# Editing a nanobody against peptide deformylase

Target, bacterial peptide deformylase: MNIALLGEDVLRQTAQAVEDFSDAGLAAFIAKLKQAMLAAGGIGIAAPQVFDPRAVMIIASKANERYPDAPDMLPVVMINPTIISCSPEMEKGWEGCLSVPKLRGLVPRHRQVTFSYQDEQGTEHCLTWQGFLARIFQHEYDHLTGKVWLDRVESMADVIAEEVYFSRLQANR

Starting nanobody, numbered sequentially rather than by an antibody scheme: QLQLVESGGGLVQAGGSMRLSCAASRNITPYFMGWHRQAPGKQRELVAKIKASTTDYADSVKGRFTISRDNTKNTVYLQMNSLKVEDTAVYYCAAFYPIQGVEYWGQGTQVTVSS

Modelled complex:
């Protein structure tokens, strides 16, 4: 799968709801989306990042070299996700994504998010996440609303080269 | 396009009960659903809304009205109990798709509460 890069139209469009959960094309697409995320060492991906207009995203937090403090979880496929409520409390954290190569930024996000989604069978789930998981959810959800993490930074001074970010992580090992 | 058709309105005596239904042409699960009303000469006002299973009500109807949804039937309900003359209005079903910021409206159903 090709990754959509900043400036491509699909990253600025709003995603379409999935109506047919029995579609074999949807299942095949989700499998490929998982593989694209894993191959890139990602902990989340949204369908617009691979030129698909549907409201589909995957979150698969796992500690690795790029995200050493990420909590472990089994991958969660989220179809038609919606935000129900957010905490008023905000916190900044470092973000990057496949669609904005070579950059990382310090991004404010709500500390807690309550949301719903459908799984691959169309079954509805409602969850409340906090901290890093809430951050990943908001990051991927933004892709469905035509936004990237750069849209959320408070100042361009909070944006750094990814190589500098990784150098800082190495210094703290 | 999502289409919404309300039913169940009509004439009811004060103190009575009535249940409105809103049939959707597509899966409503991704949508925030709501009921609004417009009394003669008044602005349209929110009556009740439901986001997944979370509900919220206008103060004037709390404890008397209940919004619910059955996503398997693509249907939203408004159960109206202890009806008052001031509840007389055209009731509209609305759907909001938050990812796209789009609203869809039904044509409305008349509810008339007689004293």
């Amino acid at each position: 799968m090709n990754i959509a890069l900043l400036g491509e139209d699909v990253l600025r469009q709003t995603a379409q709801a999935v109506e047919d959960f029995s579609d074999a094309g949807l299942a095949a697409f989700i499998a490929k989306l998982k593989q694209a995320m894993l191959a890139a060492g990602g902990i989340g991906i949204a369908a617009p990042q691979v030129f698909d207009p549907r409201a589909v995203m995957i979150i698969a937090s796992k500690a690795n070299e790029r995200y050493p403090d990420a909590p472990d979880m089994l991958p969660v496929v989220m179809i038609n996700p919606t935000i129900i409520s957010c905490s008023p409390e905000m916190e900044k954290g470092w973000e990057g994504c496949l669609s904005v190569p070579k950059l990382r930024g310090l991004v404010p996000r709500h500390r807690q998010v309550t949301f719903s989604y459908q799984d691959e069978q169309g079954t509805e789930h409602c969850l409340t996440w906090q901290g890093f998981l809430a951050r990943i959810f908001q990051h991927e959800y933004d892709h469905l609303t035509g936004k990237v993490w750069l849209d959320r930074v408070e100042s361009m001074a909070d944006v750094i080269a990814e190589e500098v970010y990784f150098s800082r992580l190495q210094a703290n090992r | 396009q999502l289409q919404l058709v309300e039913s169940g309105g009509g004439l009811v005596q004060a103190g009575g009960s009535m249940r409105l239904s809103c049939a959707a042409s597509r899966n409503i699960t991704p949508y925030f659903m709501g009921w609004h009303r417009q009394a003669p000469g008044k602005q349209r006002e929110l009556v009740a809304k439901i986001k997944a299973s979370t509900t919220d009500y206008a103060d004037s109807v709390k404890g008397r009205f209940t919004i619910s949804r059955d996503n398997t039937k693509n249907t939203v309900y408004l159960q109206m109990n202890s009806l008052k003359v001031e509840d007389t209005a055209v009731y509209y079903c609305a759907a909001f798709y938050p990812i796209q910021g789009v609203e869809y409206w039904g044509q409305g159903t008349q509810v008339t509460v007689s004293s």

Every structure and binding outcome here is a computed prediction, with no measurement behind it.

## Round 1

Q: What does N27H do in the binder's CDR1?

A: Predicted binding is essentially unchanged, so the starting design remains the baseline. Asn27 grazes the target's Glu19, Phe21 and Gln118, while histidine rests against Glu19. Closer contact with that one residue brings no evident benefit.

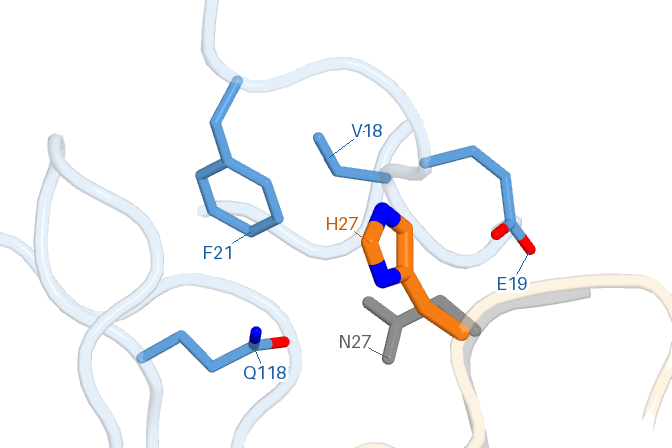
N27H, with the old side chain in gray, the new in orange, and target residues Val18, Glu19, Phe21 and Gln118 in blue. Throughout, dashed lines are the polar contacts of just the one model drawn; the text follows the consensus of the predictions, so the two can differ.

## Round 2

Q: How does K51W in CDR2 fare?

A: It ranks far lower and is dropped. Lys51 lies against the target's Ile84, but the tryptophan variant cannot be placed reliably on the target. A bulky ring may not fit where a slender, flexible chain does.

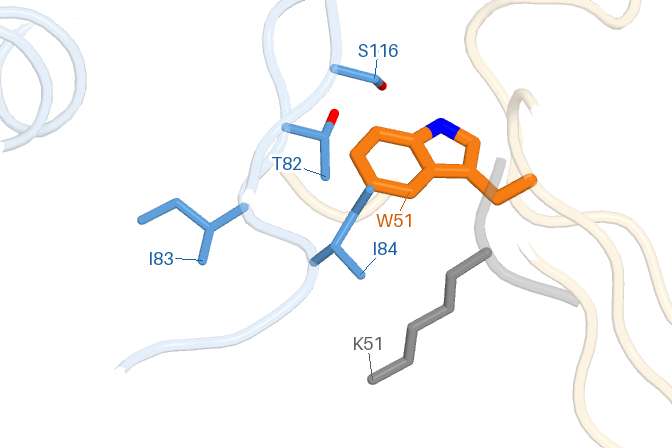
K51W beside target residues Thr82, Ile83, Ile84 and Ser116.

## Round 3

Q: What follows from T29L in CDR1?

A: The edit is expected to enhance affinity and joins the baseline. Both side chains meet the target's Gln118 and Glu124, but leucine may cover their nonpolar stems better. In the binder's framework, Arg69 also gains a salt bridge to Glu124 as Asn71 loses its hydrogen bond to it, an exchange that could contribute.

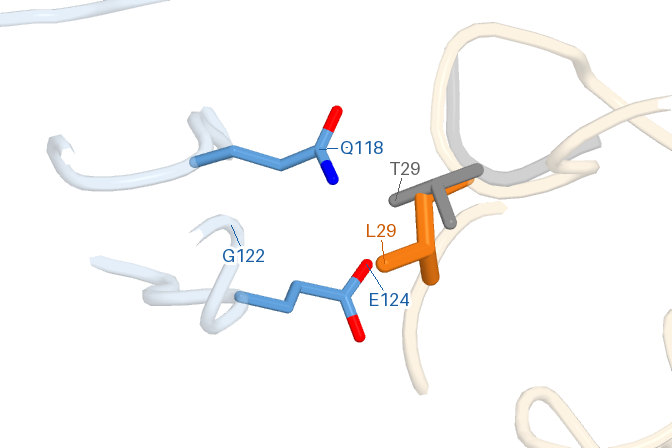
T29L with target residues Gln118, Gly122 and Glu124.

## Round 4

Q: What happens when S53D puts a negative charge in CDR2?

A: The design comes out ahead in the prediction and becomes the baseline. Neither serine nor aspartate keeps a lasting contact with the target, so the contacts do not explain the gain.

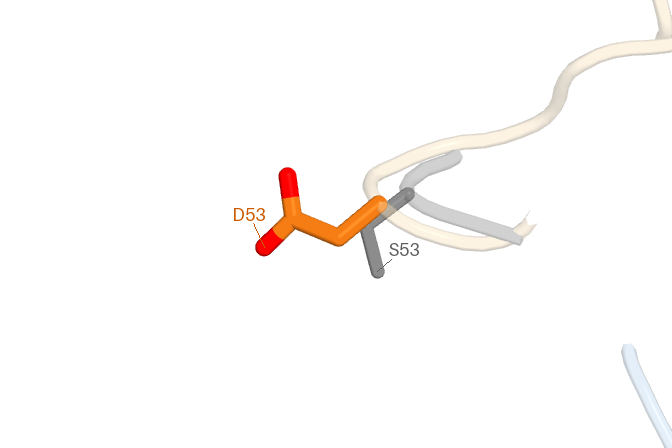
S53D, with no target residue near enough to draw.

## Round 5

Q: How does A52N in CDR2 compare with the baseline?

A: It is expected to be a much weaker binder, so Ala52 stays. Alanine sits against the target's Cys126. Asparagine also reaches Ser116 and Glu124, but the binder's Lys51 loses contact with the target's Ile84, suggesting that the larger side chain disturbs the loop's fit.

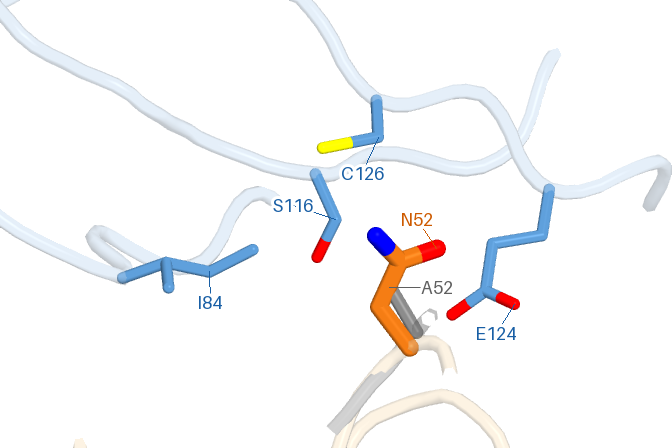
A52N among target residues Ile84, Ser116, Glu124 and Cys126.

## Round 6

Q: What is the effect of K51F in CDR2?

A: Predicted binding is greatly reduced, and lysine is retained. In this baseline, Lys51 lies along the target's Thr82 and Ile84 and hydrogen-bonds to Ser116. The phenylalanine variant has no dependable modelled placement. Probably neither aromatic residue tried here can reproduce lysine's flexible stem and polar tip.

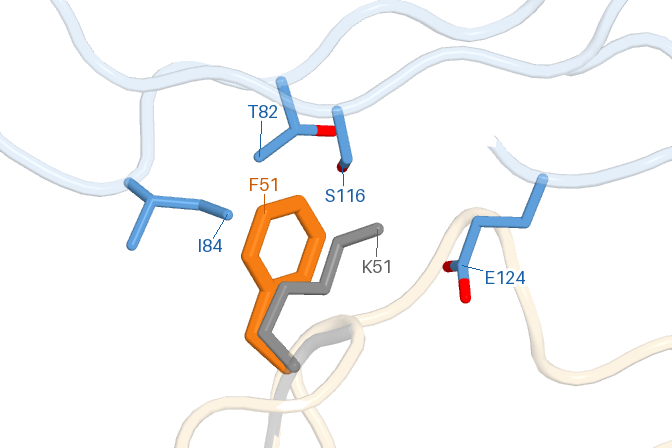
K51F laid onto the earlier design's pose, with target residues Thr82, Ile84, Ser116 and Glu124.

## Round 7

Q: Where does A52I in CDR2 rank?

A: It ranks far lower and is discarded. Like asparagine, isoleucine extends beyond the target's Cys126 to Ser116 and Glu124. Since polar and nonpolar replacements both fare badly, size is the likelier problem.

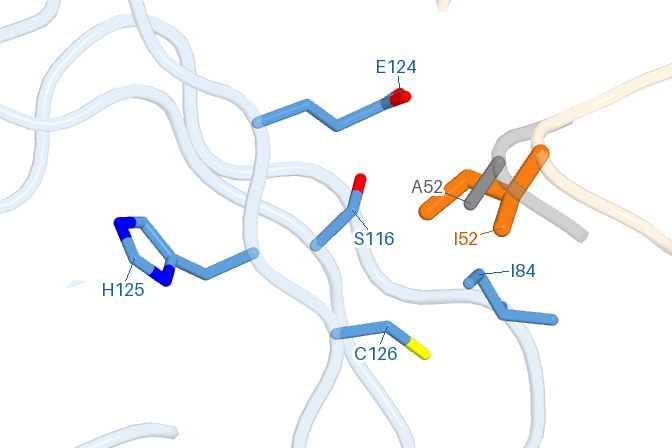
A52I near target residues Ser116, Glu124, His125 and Cys126.

## Round 8

Q: What comes of A52G, which removes that side chain?

A: The edit is expected to reduce affinity, though less severely than the larger replacements, and is not kept. Glycine loses the contact with the target's Cys126 and only brushes Ile84 and Glu124. Alanine's methyl group seems to fill a small space without crowding it.

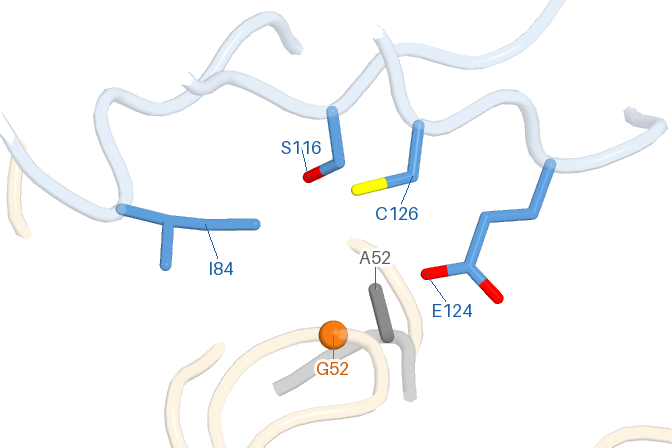
A52G with target residues Ile84, Ser116, Glu124 and Cys126.

## Round 9

Q: How does the design respond to P98G in CDR3?

A: It comes out far behind in the prediction, so Pro98 remains. Proline only skims the target's Thr82 and Tyr141, and glycine holds no consistent contact. So small a loss hardly explains the result, but glycine's backbone freedom may loosen the loop.

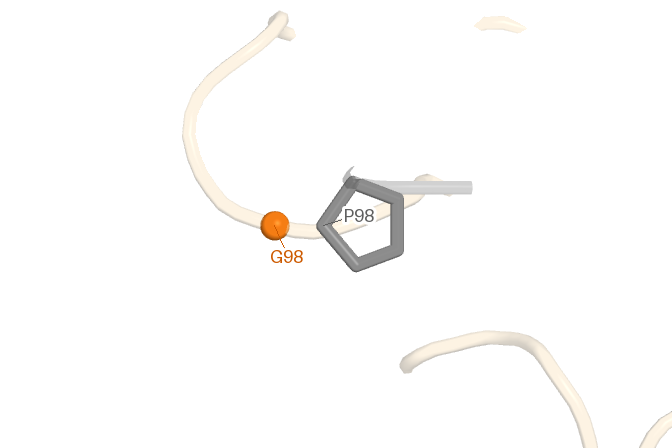
P98G, with the old binder laid onto the new pose and no target residue close enough to show.

## Round 10

Q: What about P98T at the same position?

A: It ranks about level with the baseline, which stands. Threonine replaces proline's faint contacts with a hydrogen bond to the target's Tyr141. Proline's ring is apparently not essential, yet the new bond gives no net advantage.

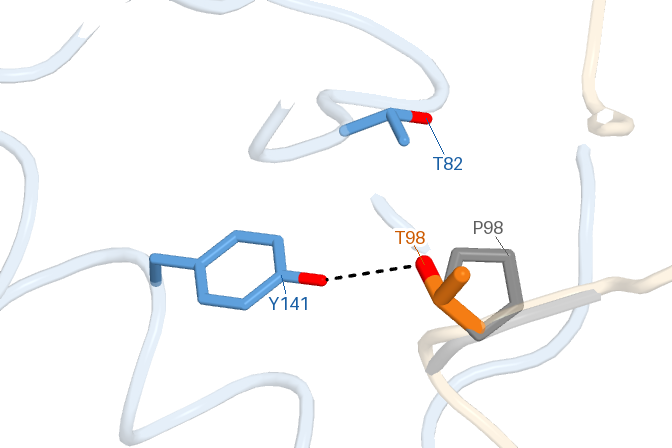
P98T beside target residues Thr82 and Tyr141.

## Round 11

Q: What does L29T do, restoring the original CDR1 residue now that S53D is present?

A: Predicted binding is sharply reduced, and Leu29 is kept. Either residue contacts the target's Gln118 and Glu124, so the partners alone do not explain the gap. As in round 3, leucine's larger nonpolar surface may fit them better.

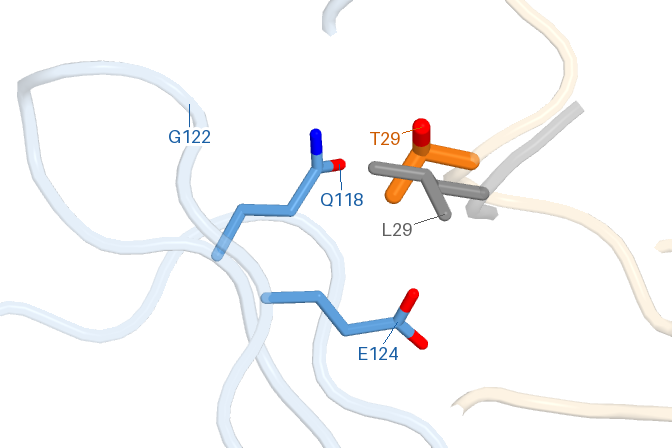
L29T near target residues Gln118, Gly122 and Glu124.

## Round 12

Q: How does P30T in CDR1 turn out?

A: The variant is expected to be a weaker binder and is set aside. Pro30 nestles against the target's Ala17 and Asn80, whereas threonine keeps only Asn80. Losing the Ala17 contact, or the ring's restraint on the backbone, may be responsible.

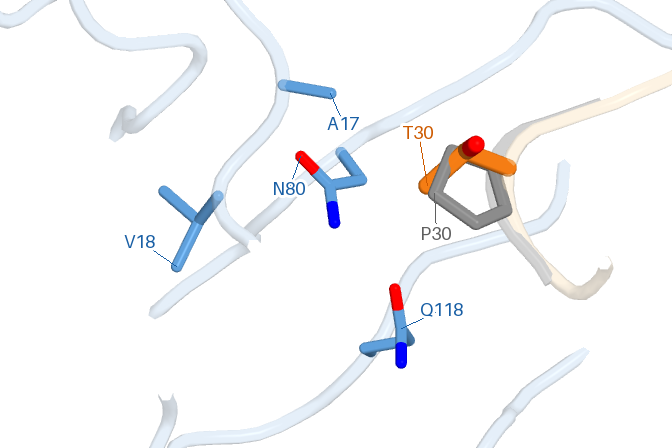
P30T with target residues Ala17, Val18, Asn80 and Gln118.

## Round 13

Q: What results from P98H in CDR3?

A: Predicted binding is about the same, and the baseline keeps proline. Where proline is only lightly in touch with the target's Tyr141, histidine both leans on it and hydrogen-bonds to it. With threonine also tolerated and glycine not, having a side chain may matter more here than the contacts it makes.

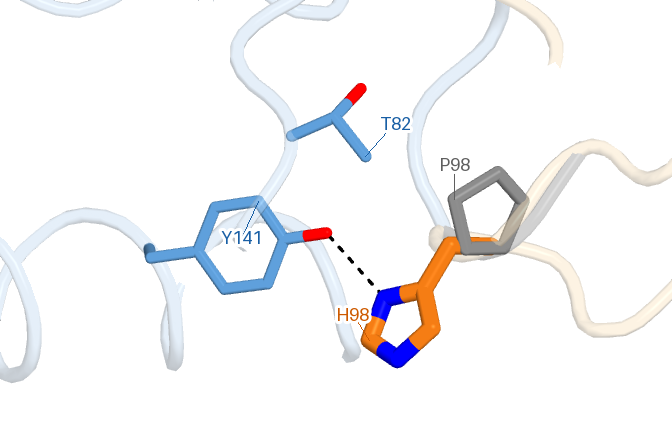
P98H next to target residues Thr82 and Tyr141.

## Round 14

Q: How does I99L, a swap between isomers in CDR3, affect the design?

A: It is expected to reduce affinity substantially, so Ile99 stays. Isoleucine spans the target's Thr14 and Ala15 in a loop and its helical Tyr141, Leu144 and Thr145. Leucine retains only Tyr141 and Leu144. The two are similarly hydrophobic, so the position of the branch probably determines the fit.

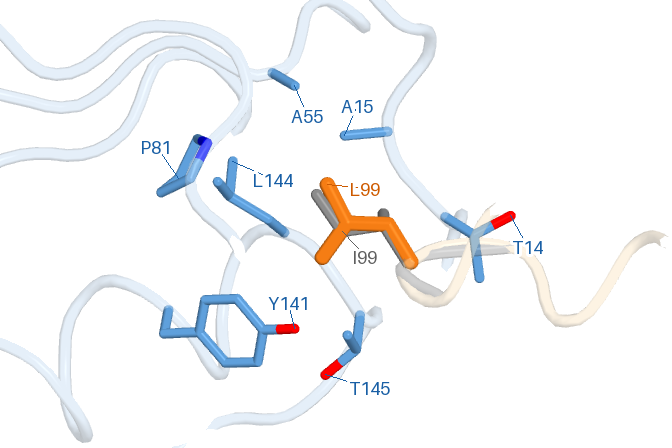
I99L among target residues including Thr14, Ala15, Tyr141, Leu144 and Thr145.

## Round 15

Q: What happens with T54I in CDR2?

A: Predicted binding is improved, and the edit enters the baseline. Both residues rest on Ile84, in a strand of the target. Isoleucine keeps threonine's branching but replaces the hydroxyl with hydrocarbon, which plausibly suits this nonpolar partner better.

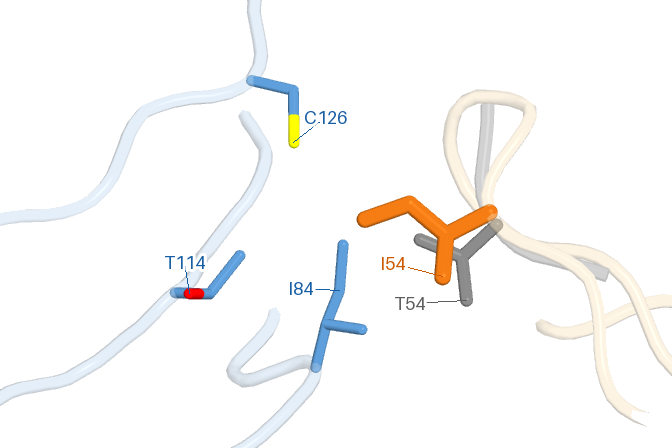
T54I with target residues Ile84, Thr114 and Cys126.

## Round 16

Q: How does V102K, which adds a positive charge to CDR3, fare?

A: It comes out roughly even in the prediction and is not adopted. Neither valine nor lysine stays in contact with the target, consistent with a position outside the interface.

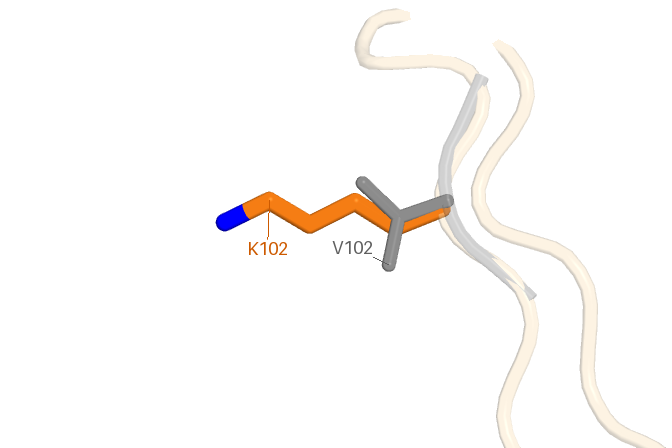
V102K, with no target residue within drawing range.

## The best design and what the predictions favor

The best design carries T29L, S53D and T54I. It ranks far higher than the start, and its interface is predicted with confidence.

Final sequence: QLQLVESGGGLVQAGGSMRLSCAASRNILPYFMGWHRQAPGKQRELVAKIKADITDYADSVKGRFTISRDNTKNTVYLQMNSLKVEDTAVYYCAAFYPIQGVEYWGQGTQVTVSS

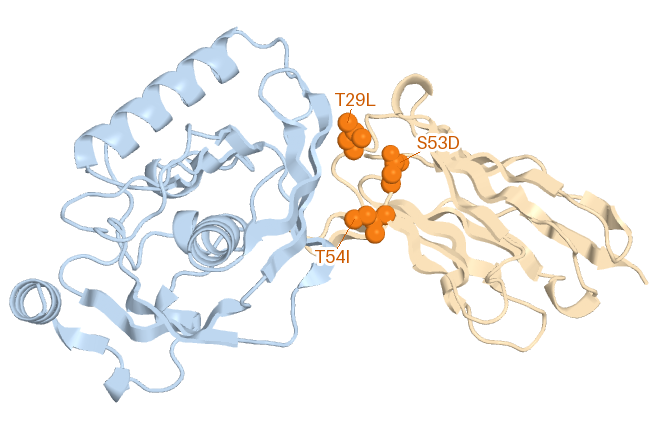
The whole final complex, with the target in pale blue, the binder in pale orange and the changed side chains as orange spheres.

Along the target's strands, the predictions favor nonpolar side chains of suitable size: binder Leu29 against Gln118 and Glu124, binder Ile54 against Ile84, and the binder's small Ala52 against Cys126. They also favor the binder's long, flexible Lys51, which crosses the target's Thr82 and Ile84 and hydrogen-bonds to Ser116. Aspartate is preferred to serine at binder position 53, for reasons the contacts do not reveal.

Toward the target's loops and helical surface, the predictions favor the binder's Pro30 and the particular shape of its Ile99. Other modelled contacts come from positions that no round tests. The binder's Tyr97 and Gln100 hydrogen-bond to the target's backbone, between them reaching Thr14, Ala15 and Ala17. Binder Phe32 covers the target's Thr82 and Ile84, and binder Arg26 and Arg69 form salt bridges with the target's Glu19 and Glu124, respectively.

In the binder, the predictions argue against aromatic rings at 51, larger residues or glycine at 52, threonine at 29 or 30, glycine at 98 and leucine at 99. Extra contacts alone do not raise a design's rank, and both favored edits at the interface put a more hydrophobic side chain against existing partners.